The target is a predicted lipoprotein of the COG4315 family from Cytophagales, or possibly one domain of it. All structures and binding effects here are computed rather than measured, and they may be mistaken.

Target sequence: MGKTLYGFKNDKFNKNNYTNQNAAHDAVWPIYETDQIVVPSTLDKNNFGSITLFGKKQLTYKGWPLYYFDQDGNTRGANKGISFPRAGVWPVVNKDIAAAPQ

Starting antibody Fv: VH: EVKLVESGGGLVKPGGSLKLSCAASGFKVNNYEMSWVRQTADKRLEWVASILMSNIEFYSGSVKGRFTISRDIARNILYLQMSSLRSEDTAMYYCARSEFYGFYAAYWGQGTLVTVSA VL: DVVVTQTPLSLPVSLGDQASISCRSSQSVVLSNGNSAFEWYLQKPGQSPKLLIYKVSNRASGVPDRFSGSGSGTDFTLKISRVEAEDLGVYYCFQRGSDTDTFGGGTKLEIK

Predicted complex (target, then binder):
Amino acid sequence: MGKTLYGFKNDKFNKNNYTNQNAAHDAVWPIYETDQIVVPSTLDKNNFGSITLFGKKQLTYKGWPLYYFDQDGNTRGANKGISFPRAGVWPVVNKDIAAAPQ
Amino acid sequence: EVKLVESGGGLVKPGGSLKLSCAASGFKVNNYEMSWVRQTADKRLEWVASILMSNIEFYSGSVKGRFTISRDIARNILYLQMSSLRSEDTAMYYCARSEFYGFYAAYWGQGTLVTVSA
Amino acid sequence: DVVVTQTPLSLPVSLGDQASISCRSSQSVVLSNGNSAFEWYLQKPGQSPKLLIYKVSNRASGVPDRFSGSGSGTDFTLKISRVEAEDLGVYYCFQRGSDTDTFGGGTKLEIK
Repeated sequence: MGKTLYGFKNDKFNKNNYTNQNAAHDAVWPIYETDQIVVPSTLDKNNFGSITLFGKKQLTYKGWPLYYFDQDGNTRGANKGISFPRAGVWPVVNKDIAAAPQ
Repeated sequence: EVKLVESGGGLVKPGGSLKLSCAASGFKVNNYEMSWVRQTADKRLEWVASILMSNIEFYSGSVKGRFTISRDIARNILYLQMSSLRSEDTAMYYCARSEFYGFYAAYWGQGTLVTVSA
Repeated sequence: DVVVTQTPLSLPVSLGDQASISCRSSQSVVLSNGNSAFEWYLQKPGQSPKLLIYKVSNRASGVPDRFSGSGSGTDFTLKISRVEAEDLGVYYCFQRGSDTDTFGGGTKLEIK
């Protein structure tokens, strides 16, 4: 899992405010599903959690629900989502990100 | 068939408030980015505000802090709440829907006229 | 705040002529995904604006192939290879920025 992970500006601590079960909408920013034990090695392992969303488990980091960007594909280190659709809507999650707001 | 019908325009004094509505049919307002765009008498087009499917709102600098874009999903209506109106806000206000995979506004209503005059 | 400069403001043509309209943005319109959020609209008299071109060069549904868009970075061009009467009206370029969207000032395409 070397793909870039994003948070969503309007999410709250352990609360996904993006995914709405519209297939085309949800496919642009797919959730990071945590049906596996493996977590991203570039992040602090002590800061992961999970939430349940429409019958799936989504990994969180410091309370940020985690997403991929569909247009990054499987390319390690791609960050094509940092200004799509506008800058600041989908910040990259790095080790030192501030905790998601309550 | 996709349709957008704006309403709620009228004559208002400076400093006043007005709420515009855009009734949508043929799609759900929360499944597309939607925008308000205005056209002044000199025919210039000005983007006013957008609301993303994700509910993030963006405003032009000229209206930020005075206007609020919102939607009622149950009634399938997009709104523009305008406050602290100025004479330069006089324009035809269009509601527009972007295509799902892009930022381009393929569907526009016919507009509703707002006149701000003493 | 005009971020996009559109030229010319008025473009008189004879039917059958080629027409060319330019827009220059003060900022790059290239998004992090490589797409340029740059569009062209036509407003015919008495009508709402209609999308002609999206993502610089893609024609919207129903737009004749005599319309073509090109450009990159900050400089963009709309060309009409053979102007027809139905093409008359005001053309607007549009760019989507990082925090604001901006229309060009418009180009009125009219008969000489």

The site combines helical residues, including Ala24, His25, Val28, Asp70, Gln71 and Lys80, with loops bearing Phe8 to Asn10, Asn20, Phe84 to Arg86, Val89 and Trp90. Target residues have no prefix, while H: and L: mark the antibody's heavy and light chains, each numbered sequentially. Every mutant is compared with the parent sequence, the best design up to that point.

The predicted affinity class for L:asparagine 35 to leucine is improved. Neither side chain touches the target steadily. Nearby, L:Asn33 gains packing against Lys80 and L:Ser32 loses it against Ser83, which does little to explain the result. L:Leu35 enters the parent sequence.

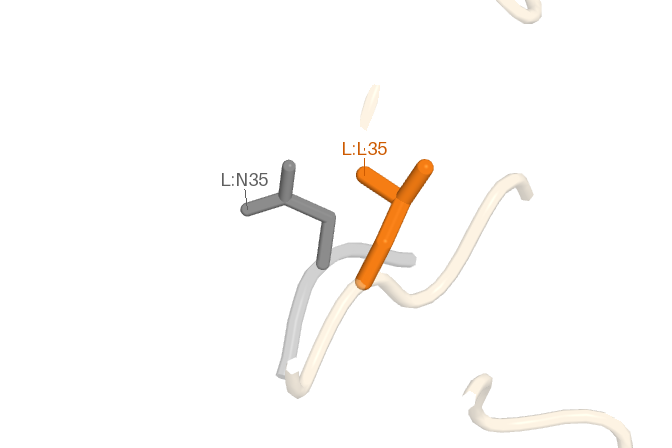
L:asparagine 35 to leucine, with no target residue near enough to draw; close-ups show old side chains in gray, new ones in orange and target residues in blue. These views use one predicted model apiece and draw its polar contacts as dashes; the text counts only contacts that most of the models share.

Together, H:leucine 52 to tyrosine and L:asparagine 33 to glycine are expected to weaken the complex. The tyrosine turns glancing contacts into packing against Pro85 and Arg86, and hydrogen-bonds to Arg86. However, the glycine gives up hydrogen bonds to Gln71 and the Lys80 backbone, and the salt bridge from H:Glu33 to Arg86 disappears. These losses may outweigh the gains, and the parent sequence stays.

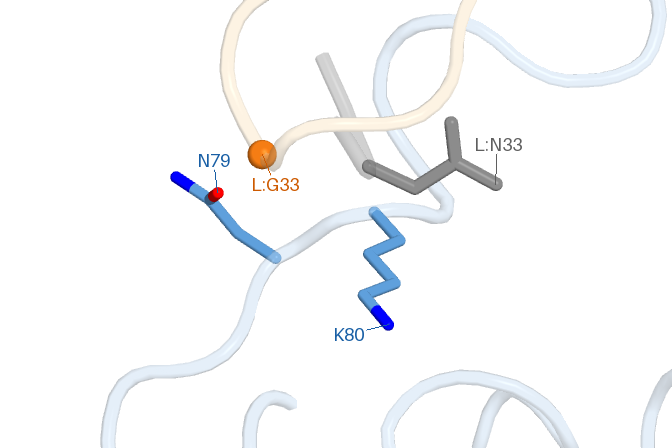
L:asparagine 33 to glycine beside Asn79 and Lys80, with the old binder laid onto the new pose.

With H:tyrosine 101 to arginine and H:phenylalanine 103 to leucine, predicted binding strength is far lower than for the parent sequence. The original rings rest against Val28 and against Phe84 and Pro85, respectively. The mutant cannot be placed reliably on the target, so its own contacts are unknown, and it is dropped.

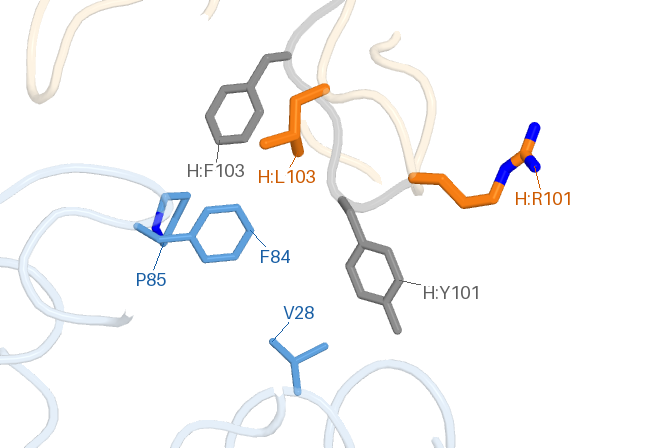
H:tyrosine 101 to arginine and H:phenylalanine 103 to leucine, laid onto the earlier pose near Val28, Phe84 and Pro85.

Per the model, binding after H:serine 50 to valine, H:leucine 52 to phenylalanine, H:tyrosine 101 to phenylalanine and L:arginine 96 to leucine moves sharply downward. All but position 101 lie near Arg86. Removing the like charge of L:Arg96 might seem helpful, but that residue also packs against Arg86. No dependable pose emerges to apportion blame, and none is kept.

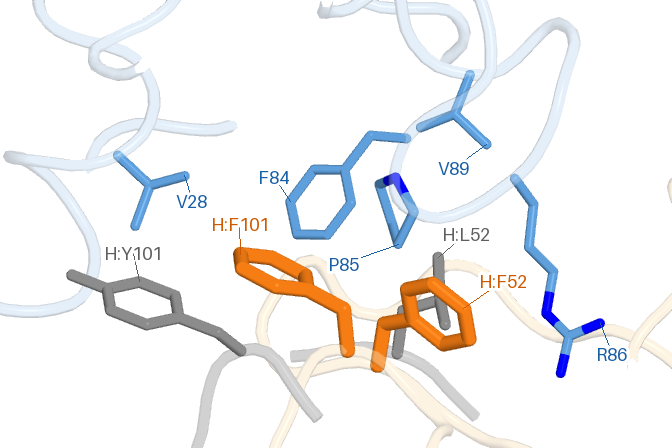
H:tyrosine 101 and H:leucine 52, each to phenylalanine, laid onto the earlier pose near Val28, Phe84, Pro85, Arg86 and Val89.

For L:asparagine 33 to proline with L:aspartate 99 to leucine, the predicted affinity class is severely compromised. Proline may distort the CDR-L1 backbone that bonds to Lys80, while leucine removes a negative charge at the edge of Arg86. The binding mode is unresolved, and the pair is discarded.

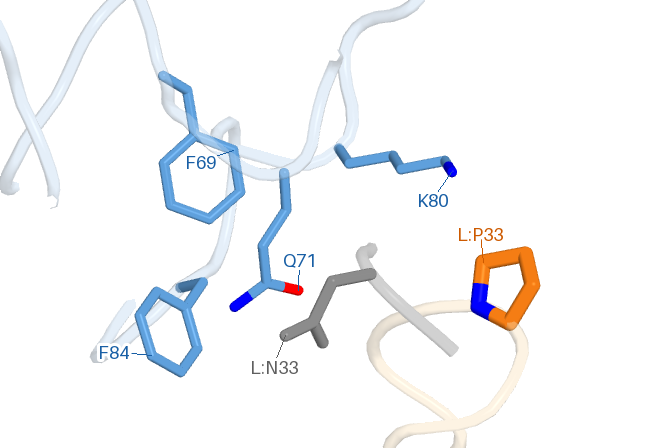
L:asparagine 33 to proline, laid onto the earlier pose near Phe69, Gln71, Lys80 and Phe84.

On its own, L:asparagine 33 to isoleucine is expected to weaken the complex greatly. It leaves no credible pose and is rejected. Isoleucine cannot replace the side-chain hydrogen bond to Gln71, and its branching close to the backbone may strain the loop beside Lys80.

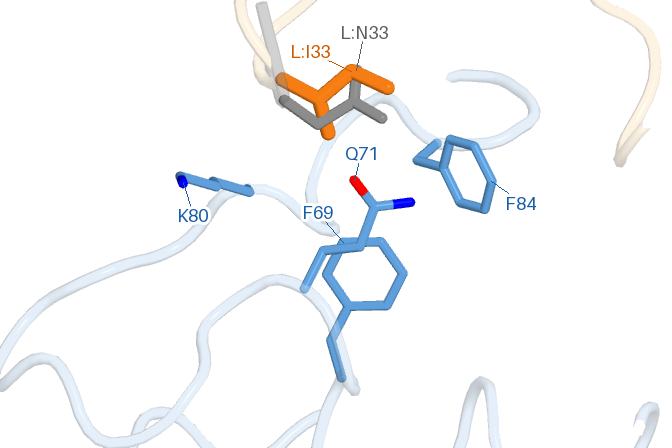
L:asparagine 33 to isoleucine near Phe69, Gln71, Lys80 and Phe84.

Modelled binding strength for H:phenylalanine 103 to valine seems far lower than for the parent sequence. Valine is hydrophobic but probably too short to reach Phe84 and Pro85 as the ring does. The mutant finds no convincing placement and is set aside.

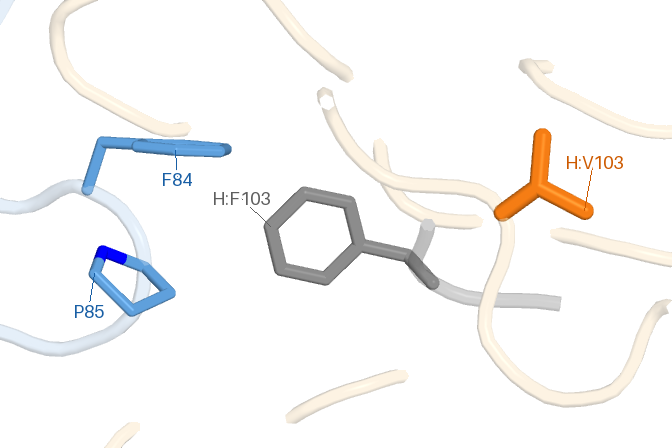
H:phenylalanine 103 to valine near Phe84 and Pro85.

After H:leucine 52 to phenylalanine, H:tyrosine 101 to arginine and L:glycine 97 to proline, computed binding falls steeply. The Val28 contact of H:Tyr101 is at stake, and proline may restrict a flexible CDR-L3 position beside Arg86. Without a trustworthy pose the cause remains open, and the parent sequence stands.

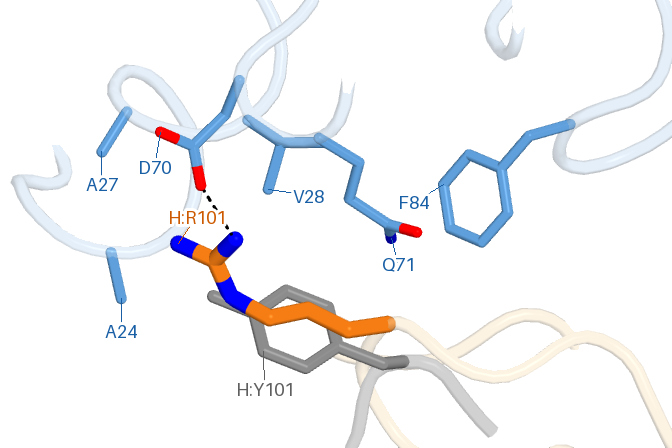
H:tyrosine 101 to arginine among Ala24, Ala27, Val28, Asp70, Gln71 and Phe84.

The predicted affinity class for H:serine 54 to alanine with H:phenylalanine 103 to leucine is improved. Alanine stays against Phe8, trades Tyr18 for Asn17 and adds a backbone hydrogen bond to Asn10. Leucine preserves contact with Phe84 and Pro85, suggesting that sufficient reach matters more here than aromaticity. L:Leu35 now meets Phe84, and H:Asn31 bonds to Asn20. Both mutations are carried forward, with the credit undivided.

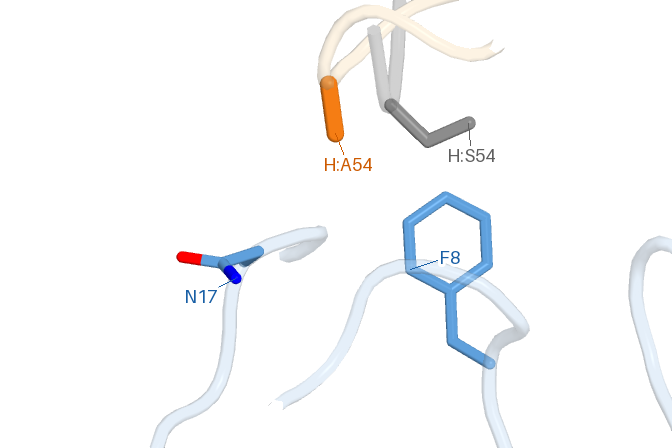
H:serine 54 to alanine beside Phe8 and Asn17, with the old binder laid onto the new pose.

Combining H:glutamate 33 to arginine, H:phenylalanine 58 to tyrosine, H:leucine 103 to valine and L:leucine 35 to asparagine is expected to weaken the complex greatly. The first puts a positive charge in place of a salt bridge to Arg86, and the second alters a ring lying against that arginine. The others threaten hydrophobic contact with Phe84. Any could contribute to the lack of a reliable pose, and none is retained.

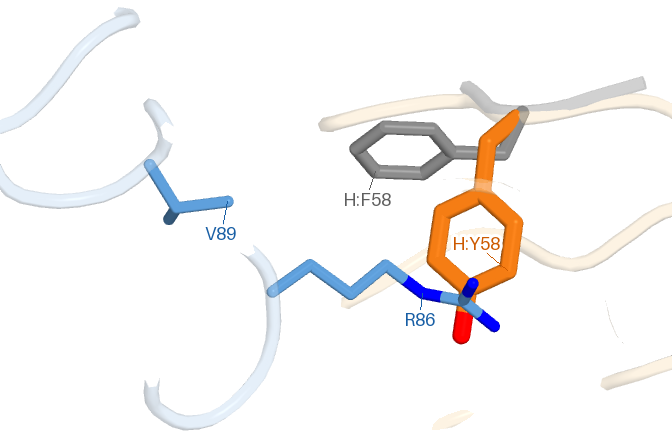
H:phenylalanine 58 to tyrosine, laid onto the earlier pose near Arg86 and Val89.

For H:leucine 52 to tyrosine, H:isoleucine 56 to leucine and H:tyrosine 101 to arginine, predicted binding strength is higher than for the parent sequence. H:Tyr52 nestles among Phe8, Pro85, Val89 and Trp90 and hydrogen-bonds to Trp90, plausibly filling this hydrophobic patch better. H:Leu56 keeps Lys9, Asn10 and Val89 but loses Phe8, while H:Arg101 only grazes Gln71 and Phe84. All three are adopted. The mutations at 52 and 101 also appeared in poorer mutants, so context evidently matters.

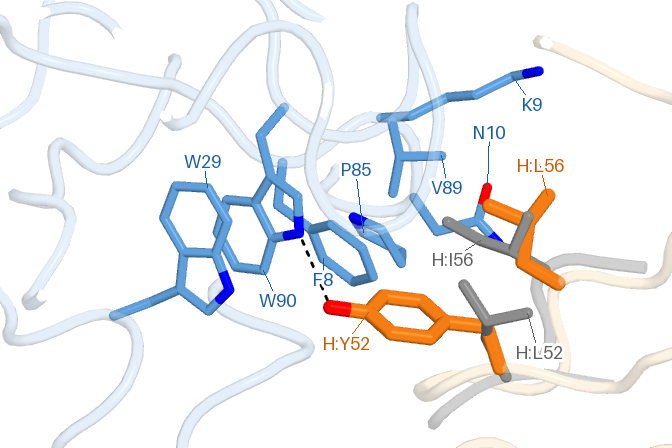
H:leucine 52 to tyrosine and H:isoleucine 56 to leucine among Phe8, Lys9, Asn10, Trp29, Pro85, Val89 and Trp90.

Per the model, H:phenylalanine 58 to aspartate with L:asparagine 33 to serine sends binding far downward. Aspartate could complement Arg86 in charge but lacks the broad face that phenylalanine lays against it, and serine may lose the Lys80 contact. The pose is too uncertain to separate these effects, and both are dropped.

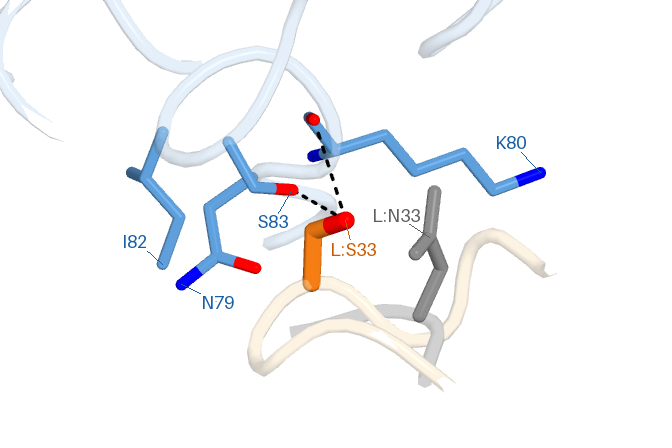
L:asparagine 33 to serine near Asn79, Lys80, Ile82 and Ser83.

For H:serine 98 to asparagine, H:phenylalanine 100 to isoleucine, L:leucine 31 to aspartate and L:asparagine 33 to glycine, the predicted affinity class is improved. Position 98 has no steady target contact before or after. H:Ile100 holds Ala24 and Val28 but releases His25, L:Asp31 leaves Ser83, and L:Gly33 only brushes Asn79 and Lys80. The mutated residues thus lose contacts, so any benefit may be indirect: H:Leu56 gains Phe8, H:Leu103 gains Pro85 and L:Leu35 gains Phe84. All four join the parent sequence.

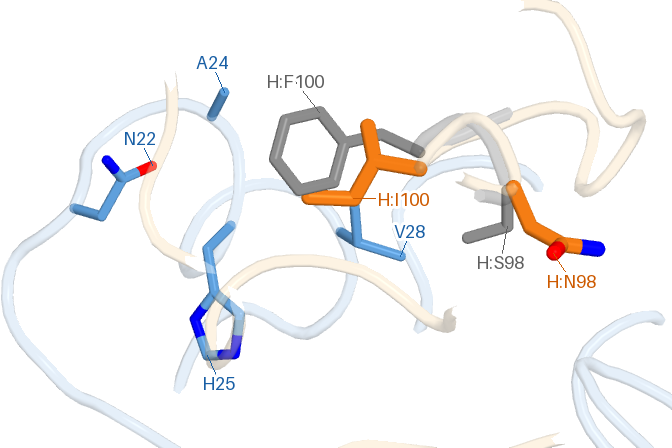
H:phenylalanine 100 to isoleucine and H:serine 98 to asparagine, with Asn22, Ala24, His25 and Val28.

The pair H:leucine 56 to glutamate and L:arginine 96 to lysine is expected to weaken the complex greatly. Glutamate brings charge against Phe8 and Val89, which is probably costly despite nearby Lys9, while lysine preserves the positive charge near Arg86. No believable pose results, and the mutant is discarded.

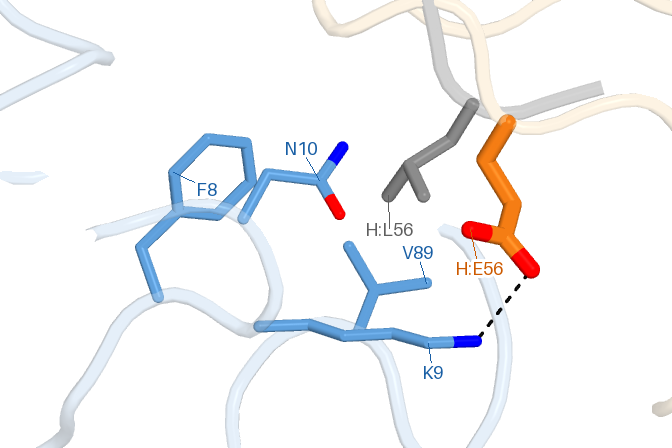
H:leucine 56 to glutamate near Phe8, Lys9, Asn10 and Val89.

With H:asparagine 31 to aspartate, H:leucine 56 to alanine, H:arginine 101 to asparagine and L:arginine 96 to lysine, modelled binding strength seems lower than for the parent sequence. H:Asp31 adds a hydrogen bond to Asn22 but loses His25, and L:Lys96 remains near Arg86. H:Ala56 abandons the packing against Phe8, Lys9 and Val89. H:Asn101 keeps a backbone bond to Gln71 but forfeits the salt bridge that H:Arg101 now makes with Asp70. These last two changes are the likeliest causes, and nothing is kept.

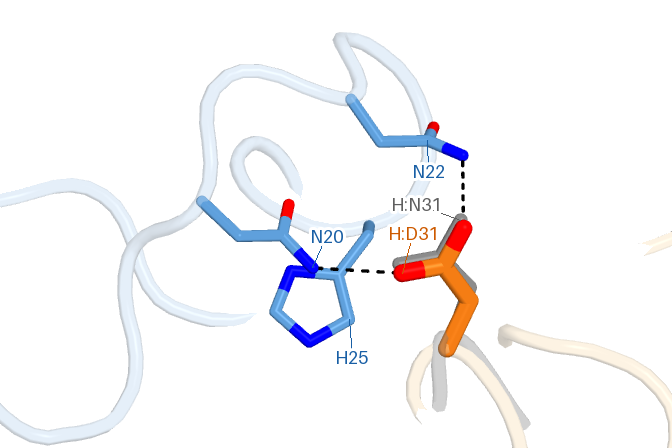
H:asparagine 31 to aspartate beside Asn20, Asn22 and His25.

After H:asparagine 30 to aspartate and L:serine 98 to lysine, computed binding moves neither appreciably up nor down. Before and after, the first position skims Asn20 and His25, and the second Arg86 and Ala87. Both are probably too peripheral for charge to matter much, and the parent sequence is unchanged.

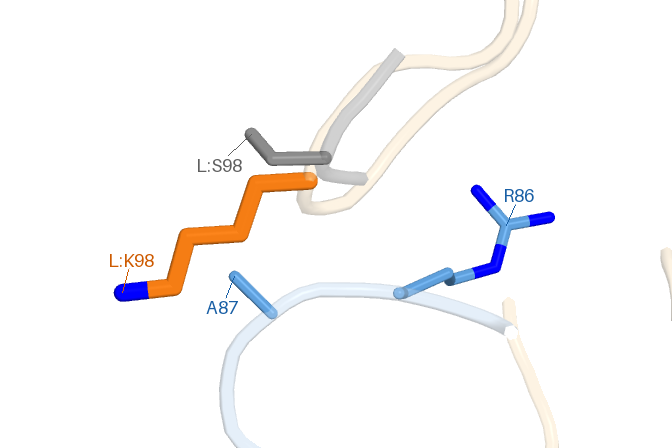
L:serine 98 to lysine near Arg86 and Ala87.

The best design overall carries H:Tyr52, H:Ala54, H:Leu56, H:Asn98, H:Ile100, H:Arg101, H:Leu103, L:Asp31, L:Gly33 and L:Leu35. It is predicted to bind far better than the start, with a confidently modelled interface.

Final sequence: VH: EVKLVESGGGLVKPGGSLKLSCAASGFKVNNYEMSWVRQTADKRLEWVASIYMANLEFYSGSVKGRFTISRDIARNILYLQMSSLRSEDTAMYYCARNEIRGLYAAYWGQGTLVTVSA VL: DVVVTQTPLSLPVSLGDQASISCRSSQSVVDSGGLSAFEWYLQKPGQSPKLLIYKVSNRASGVPDRFSGSGSGTDFTLKISRVEAEDLGVYYCFQRGSDTDTFGGGTKLEIK

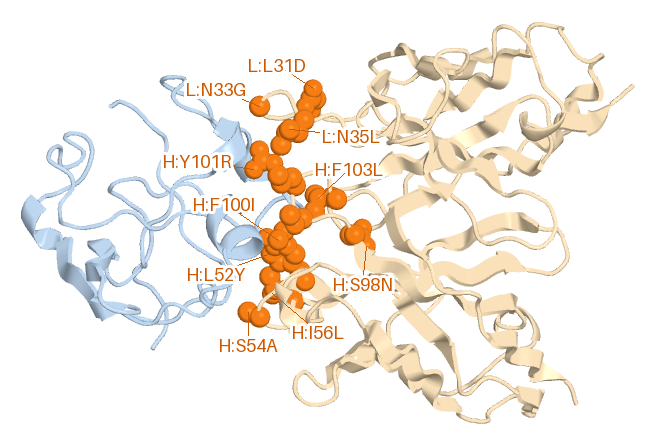
The final complex, with the target pale blue, the binder pale orange and side chains that differ from the start as orange spheres.

For this target, the predictions favor hydrophobic coverage bordered by matched polar groups. The patch around Phe8 and Val89 suits tyrosine at H:52, bonding to Trp29 and Trp90, with a small residue at H:54 and a large aliphatic one at H:56. Phe84 suits leucine at L:35 and leucine or phenylalanine at H:103, while Ala24 and Val28 take a hydrophobic residue at H:100. Arg86 pairs with the acids H:Glu33 and L:Asp101 and the ring of H:Phe58, Asp70 with H:Arg101, and Asn20 with H:Asn31. The clearest things to avoid are valine at H:103 and isoleucine at L:33, each tested alone. On weaker evidence from combined mutations, the predictions also disfavor shrinking or charging H:56, reversing the charge at H:33, replacing H:Phe58, and putting proline at L:33 or L:97.